A tryptophan lies among leucines and valines on one helical face of the target, a WXG100 family type VII secretion target from Micromonospora. The binder is an 84-residue helical miniprotein.

Target sequence: MATPYHADHATLRVAADRVRATHDDLGSELRRVGGAVDELAETWSGAGASKYQDLVRRWRHDVERLLEELHVMAEMLDRSAAGQQDSDEGELTALRRVVDALNPPPEAES

Starting binder: SDPMERFLNAIRRLIKVLAKRVKRVDDDDDEDDEITREILRIILKILRSLLKQIKEHMDLDEEDEEVLEELEEIIEGLIEILAE

Co-folded model of the target and the binder:
Amino acid sequence: MATPYHADHATLRVAADRVRATHDDLGSELRRVGGAVDELAETWSGAGASKYQDLVRRWRHDVERLLEELHVMAEMLDRSAAGQQDSDEGELTALRRVVDALNPPPEAES
Amino acid sequence: SDPMERFLNAIRRLIKVLAKRVKRVDDDDDEDDEITREILRIILKILRSLLKQIKEHMDLDEEDEEVLEELEEIIEGLIEILAE
């Protein structure tokens, strides 16, 4: 059970920087993987190729959705740090949307 | 120029970035990094699912399959670190 985090403007700016760094570092690597996955898909013509194409589409959608939400989250954290403490619900809501979009739930946690 | 080799290299690079971030979060004792911890957990699970599906549905030679299994083990270890 995680305690809700409490954030002042300095903590929010650090969090925004960490999210942005994660987005930048992982974004380039995730896109590189996406390109490699696309290349593999073009070489595979055996049984299961259709299922693999579905896997690629879902993975690509999840990655692009994640990167978009990280960008938005970093912007929200920066705005909250600049304008003070209206951000805790916004941050958690943004994170929850990313989690929900990428882990379709049979339960509360996917 | 081998698509599988490029794929495996891209995965290794991604795992290296993820492992560095997981260790940073673990060293900070769960303080302010709960958001980062959740993001990393999500990414690792997406990556684990990708590798598992490739291994199950593509005709891999033995060497490539062994590499994927090693990478999956690393991913599982990183997920365990984030879970505890």

Every structure here is modelled, and each effect comes from a computed assessment of the interface, not a measurement. Substitutions are always in the binder and are made on the parent sequence, the best design so far. Residues with three-letter names belong to the target unless marked as the binder's.

Q: The binder's Ile46 rests against Trp59. What does I46V do?

A: It underperforms in silico and is dropped. No reliable binding arrangement emerges, so contacts cannot explain the loss.

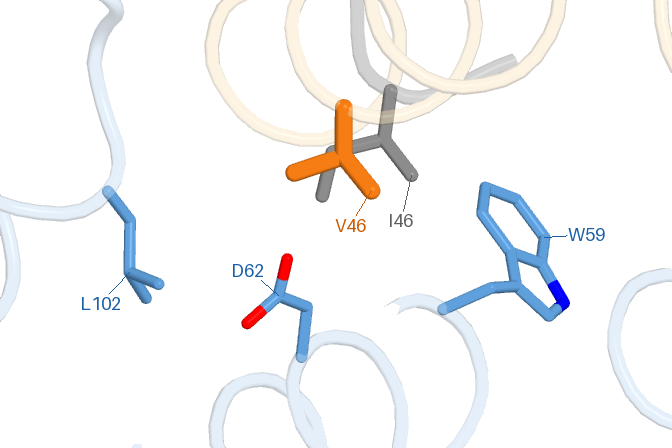
I46V near Trp59, Asp62 and Leu102, with the old side chain gray, the new one orange and target residues blue. The close-ups each come from a single predicted structure, whose polar contacts are dashed; the discussion ignores those that don't recur across predictions.

Q: What about A10M, where alanine meets Arg32 and Val33, with H57Y, where histidine grazes Trp44, Ala47 and Lys51?

A: The pair is expected to hurt and is discarded. The binder's placement becomes uncertain. Methionine may crowd a spot that suits alanine, though tyrosine could also be responsible.

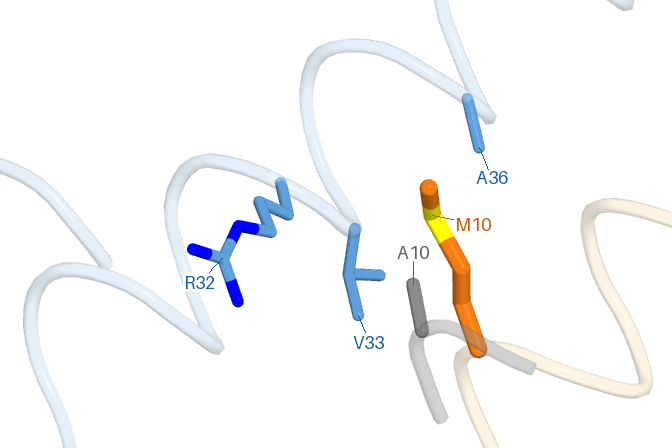
A10M beside Arg32, Val33 and Ala36.

Q: The binder's Phe7 lies on Ala36 and Val37, and its Ile43 on Leu26 and Leu66. How do F7D and I43F fare?

A: They are predicted to destabilize the complex severely, and the parent sequence stays. No dependable structure results. Burying aspartate against nonpolar residues is a plausible cost, but its effect is not isolated.

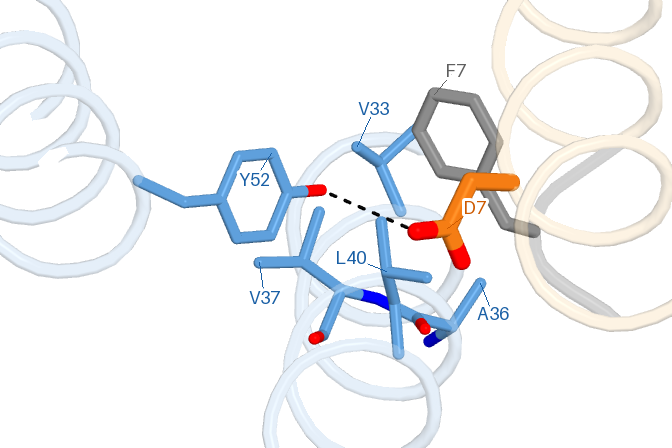
F7D among Val33, Ala36, Val37, Leu40 and Tyr52.

Q: R6V replaces an arginine paired with Glu39, and L18R a leucine touching Leu26. What follows?

A: This design underperforms badly in silico and is set aside. The model cannot place it with confidence. Losing a salt bridge and putting charge against leucine could both contribute.

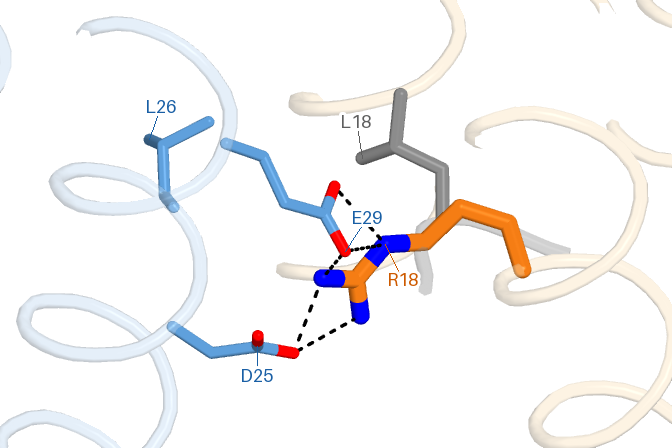
L18R near Asp25, Leu26 and Glu29.

Q: What if L18D, at that same Leu26 contact, accompanies I35V, where isoleucine meets Met73 and Leu95?

A: The combination is expected to hurt and is not kept. Again the arrangement is uncertain. Aspartate may suit the nonpolar contact poorly, or valine may reach less far.

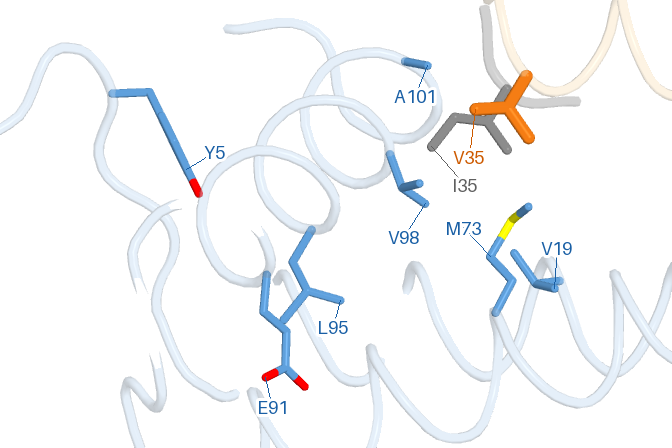
I35V with surrounding residues including Val19, Met73 and Leu95.

Q: The binder's Asp32 just brushes Thr11, while its Gln53 touches Leu55. What comes of D32V and Q53Y?

A: The design outperforms by a wide margin in silico and becomes the parent sequence. The binder shifts, and valine meets Met73 and Leu77. Tyrosine nestles among Trp44, Lys51, Tyr52 and Leu55 and hydrogen-bonds to the Gly48 backbone. Added nonpolar burial near both ends of the binder's second helix probably helps, although the two shares cannot be separated.

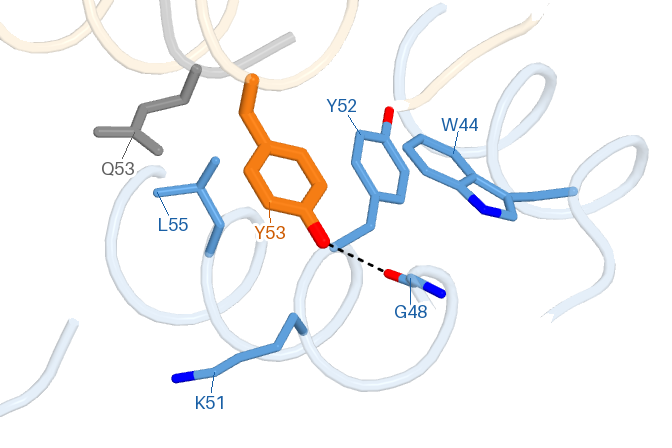
Q53Y amid Trp44, Gly48, Lys51, Tyr52 and Leu55.

Q: N9E alters a residue with no lasting target contact, and I42G one lying against Leu66, Val99, Leu102 and Asn103. What is the effect?

A: Strong destabilization is predicted, so neither is retained. Glutamate also stays clear of the target, while glycine only skims Leu66 and Asn103. Glycine is the likelier cause, since it gives up a nonpolar side chain and tends to weaken helices.

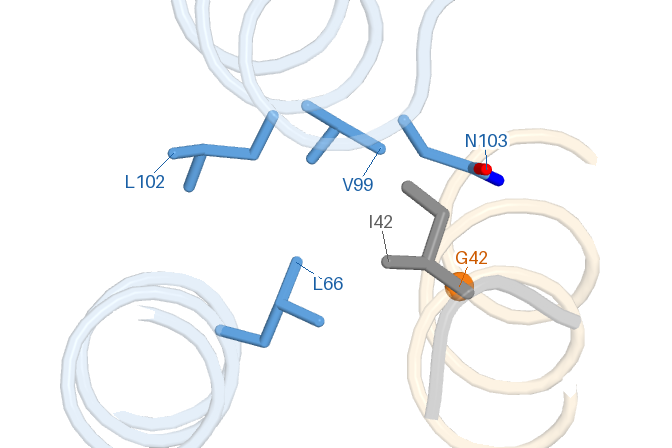
I42G beside Leu66, Val99, Leu102 and Asn103.

Q: The binder's Glu38 pairs with Arg96 but lies near Asp100, and its Tyr53 occupies the Trp44 patch. How do E38Y and Y53E compare?

A: They are expected to hurt greatly and are rejected. The binder moves, and the new tyrosine hardly reaches Val99. Glutamate keeps Leu55 and pairs with Arg58, which apparently cannot make up for the lost aromatic packing, backbone hydrogen bond and Arg96 pairing.

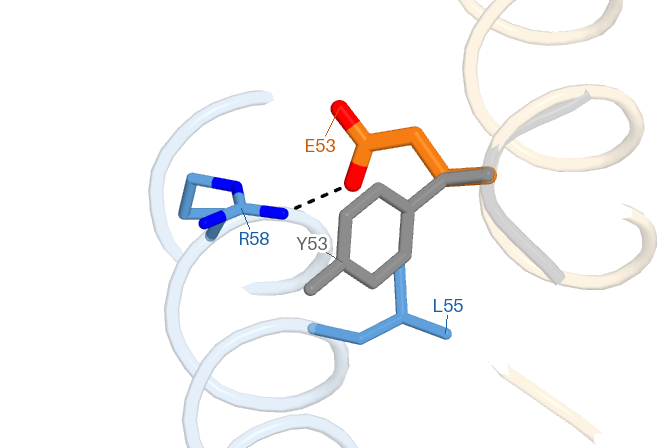
Y53E near Leu55 and Arg58, with the old binder overlaid on the new pose.

Q: What happens with I35W, where isoleucine now touches Met73 and Leu92, plus I46N, opposite Trp59?

A: The parent sequence stays, as this design underperforms in silico. Tryptophan meets Met73 and Val99, and asparagine keeps Trp59 while hydrogen-bonding to Asp62. The binder's Ile39 and Ile42 both lose Val99, so the large ring may be displacing its neighbors.

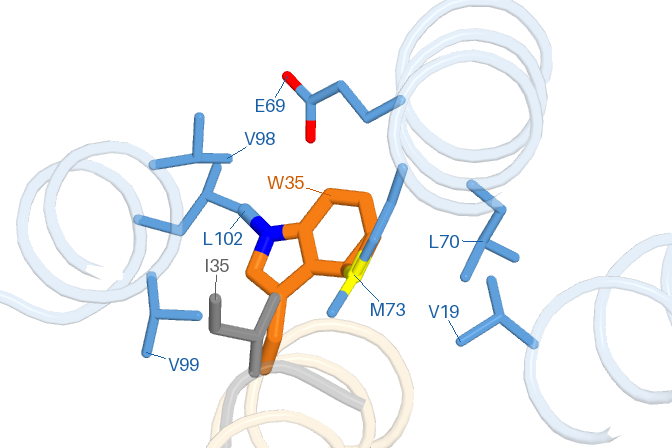
I35W with surrounding residues including Leu70, Met73 and Val99.

Q: The binder's Val32 sits against Met73 and Leu77. What does V32F bring?

A: On its own, it is predicted to destabilize the complex sharply, and valine stays. The ring lies against Thr11, Leu12 and Ala15 instead, and the binder's first helix loses contacts with Glu29, Arg32 and Ala36 while gaining others. Phenylalanine seems too large for valine's niche.

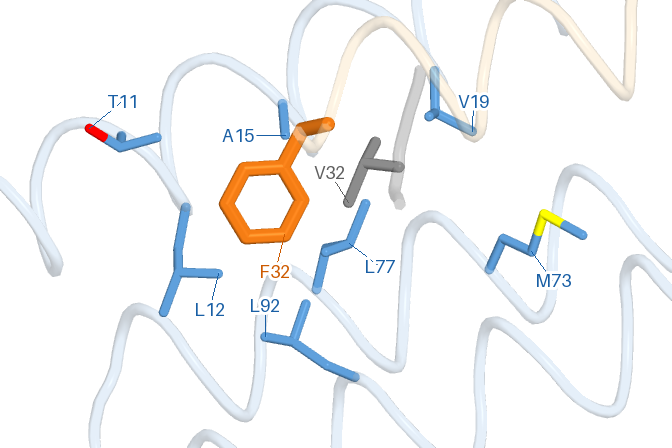
V32F near Thr11, Leu12, Ala15, Met73 and Leu77.

Q: How does L18I fare, where leucine contacts Leu26?

A: It outperforms in silico and joins the parent sequence. Isoleucine keeps Leu26, the binder's Leu40 now reaches it too, and the binder's Val17 moves from Leu26 to Glu29. The binder's Glu31 also pairs with Arg96. Different branching may settle the helices better, but the direct contact does not explain the gain.

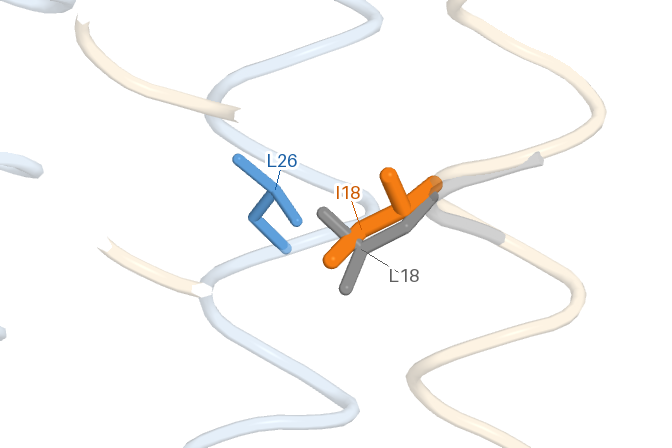
L18I next to Leu26.

Q: The binder's Arg21 touches Ala21 and Thr22 and pairs with Asp25, while its Ile43 now meets Leu30. What do R21Q and I43F do?

A: Together they are expected to hurt and are left behind. Glutamine hydrogen-bonds to Thr22 without the salt bridge, and phenylalanine reaches Leu26, Leu30, Val63, Leu66 and Leu67. The binder's Leu40 loses Leu26, so the ring may crowd the interface despite its extra contacts.

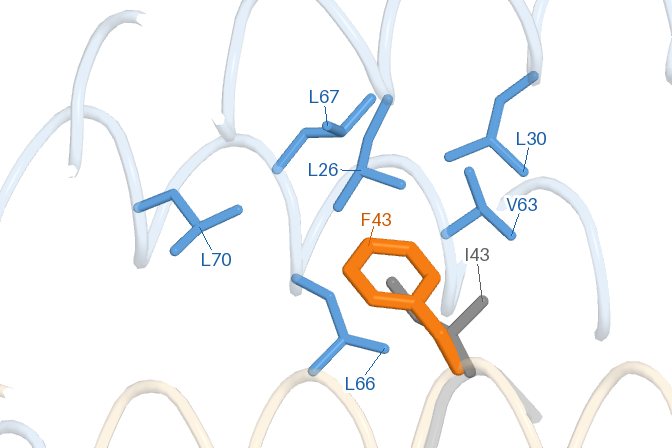
I43F among Leu26, Leu30, Val63, Leu66, Leu67 and Leu70.

Q: What about L40M, at the binder leucine that rests on Leu26?

A: It performs about the same in silico, and leucine stays. Methionine only brushes Thr22 and Leu26, suggesting that close packing here matters little.

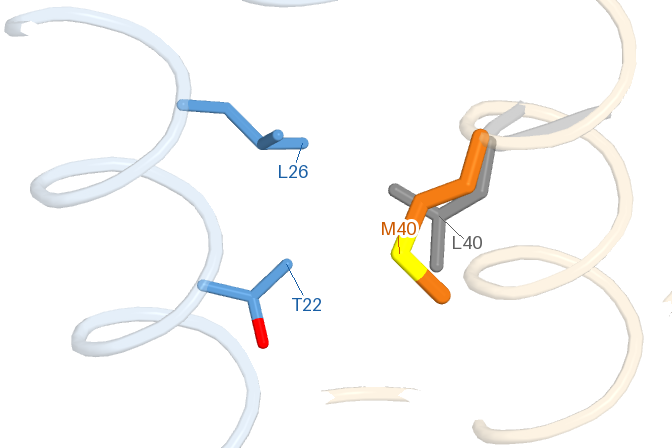
L40M near Thr22 and Leu26.

Q: R21Y replaces the arginine paired with Asp25, and R24E one with no persistent target contact. What is the result?

A: Predicted stability is essentially unchanged, and the pair is not adopted. Tyrosine grazes Thr22 and glutamate makes no steady contact, so the Asp25 salt bridge appears dispensable.

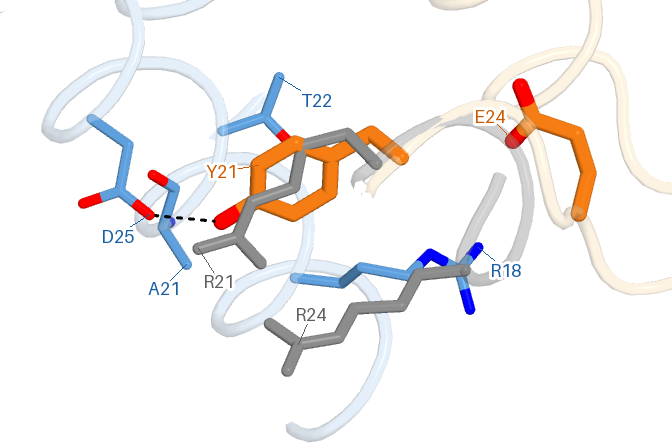
R21Y and R24E near Arg18, Ala21, Thr22 and Asp25.

Q: The binder's Thr36 lightly touches Val19, Thr22, Leu70 and Met73. How does T36L turn out?

A: It is predicted to destabilize the complex, so threonine remains. Leucine sits more firmly on Val19 and Thr22. The contacts do not account for the loss, though space may be tight.

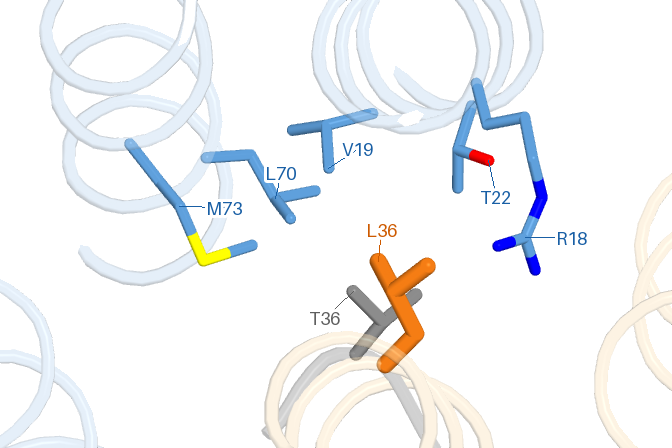
T36L among Arg18, Val19, Thr22, Leu70 and Met73.

Q: What if R21Y, again replacing the partner of Asp25, comes with L47T, where leucine scarcely reaches Trp59?

A: The pair is predicted to stabilize the complex, and both enter the parent sequence. Threonine hydrogen-bonds to Trp59, while tyrosine only skims Arg18 and Thr22. Since R21Y made no difference alongside R24E, the new hydrogen bond is the likelier source, but L47T is not tested alone.

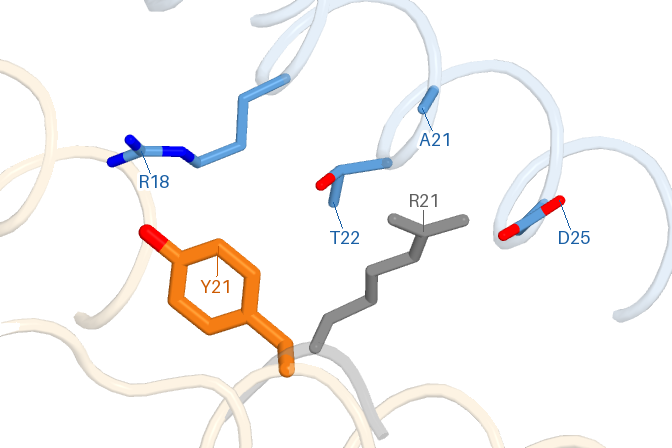
R21Y near Arg18, Ala21, Thr22 and Asp25.

Q: D2K alters a loop residue with no regular target contact, and M4I a methionine touching the target's Leu40. What do they do?

A: They are expected neither to help nor to hurt, and are not kept. Lysine finds no steady partner and isoleucine preserves the contact, which probably explains the tie.

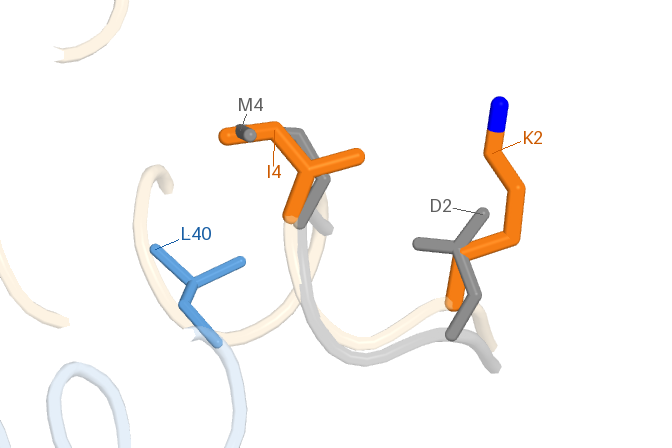
M4I and D2K, shown with the target's Leu40.

Q: The binder's Ile46 now touches both Trp59 and Pro104. What does I46A do?

A: It roughly matches the parent sequence in silico, and isoleucine stays. Alanine hardly reaches Trp59, and the binder's Lys45 loses Pro104. Bulk here seems unnecessary in this background, which leaves the earlier I46V result unexplained.

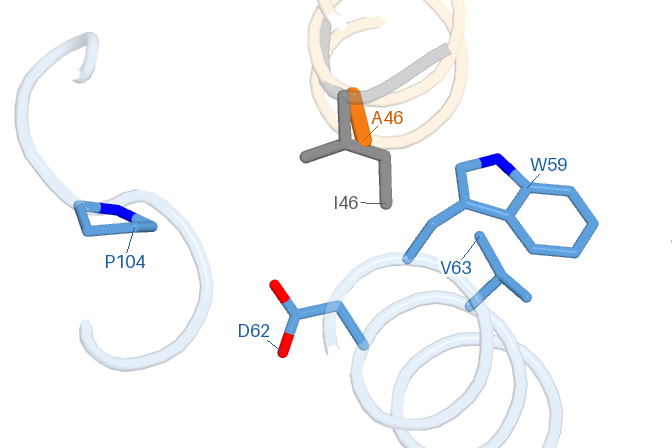
I46A near Trp59, Asp62, Val63 and Pro104.

The best design carries L18I, R21Y, D32V, L47T and Q53Y. It far outperforms the starting binder in silico, and its interface is modelled with confidence.

Final binder: SDPMERFLNAIRRLIKVIAKYVKRVDDDDDEVDEITREILRIILKITRSLLKYIKEHMDLDEEDEEVLEELEEIIEGLIEILAE

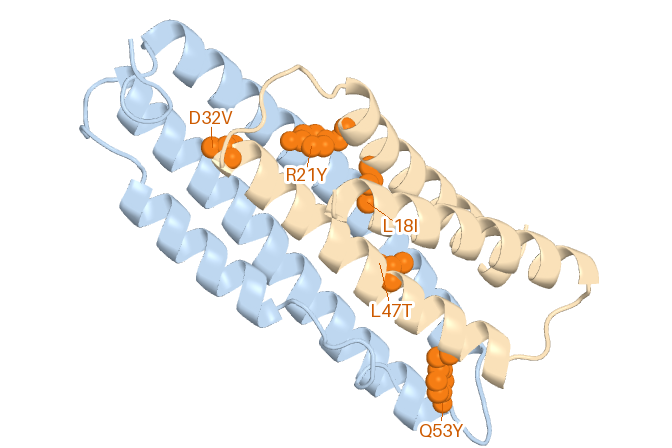
The final complex, with the target pale blue, the binder pale orange and side chains that differ from the start as orange spheres.

Against this target, the predictions favor nonpolar side chains along two binder helices. On the first, Phe7, Ala10, Leu14 and Ile18 of the binder cover the stretch from Leu26 to the target's Leu40. On the second, they favor a compact valine at 32 against Met73 and Leu77, and isoleucines at 35, 39, 42 and 43 along the surface that includes Leu66 and Val99. Tyrosine at 53 fills the Trp44 patch, and threonine at 47 offers Trp59 a hydrogen bond, though each arrived with another substitution. Salt bridges to Glu29, Glu39 and Arg96 line the edges.

The predictions disfavor designs with charge at binder positions 7, 18 or 53, glycine at 42, or larger side chains at 10, 32, 35, 36 or 43. Of these, only the enlargements at 32 and 36 were tested alone.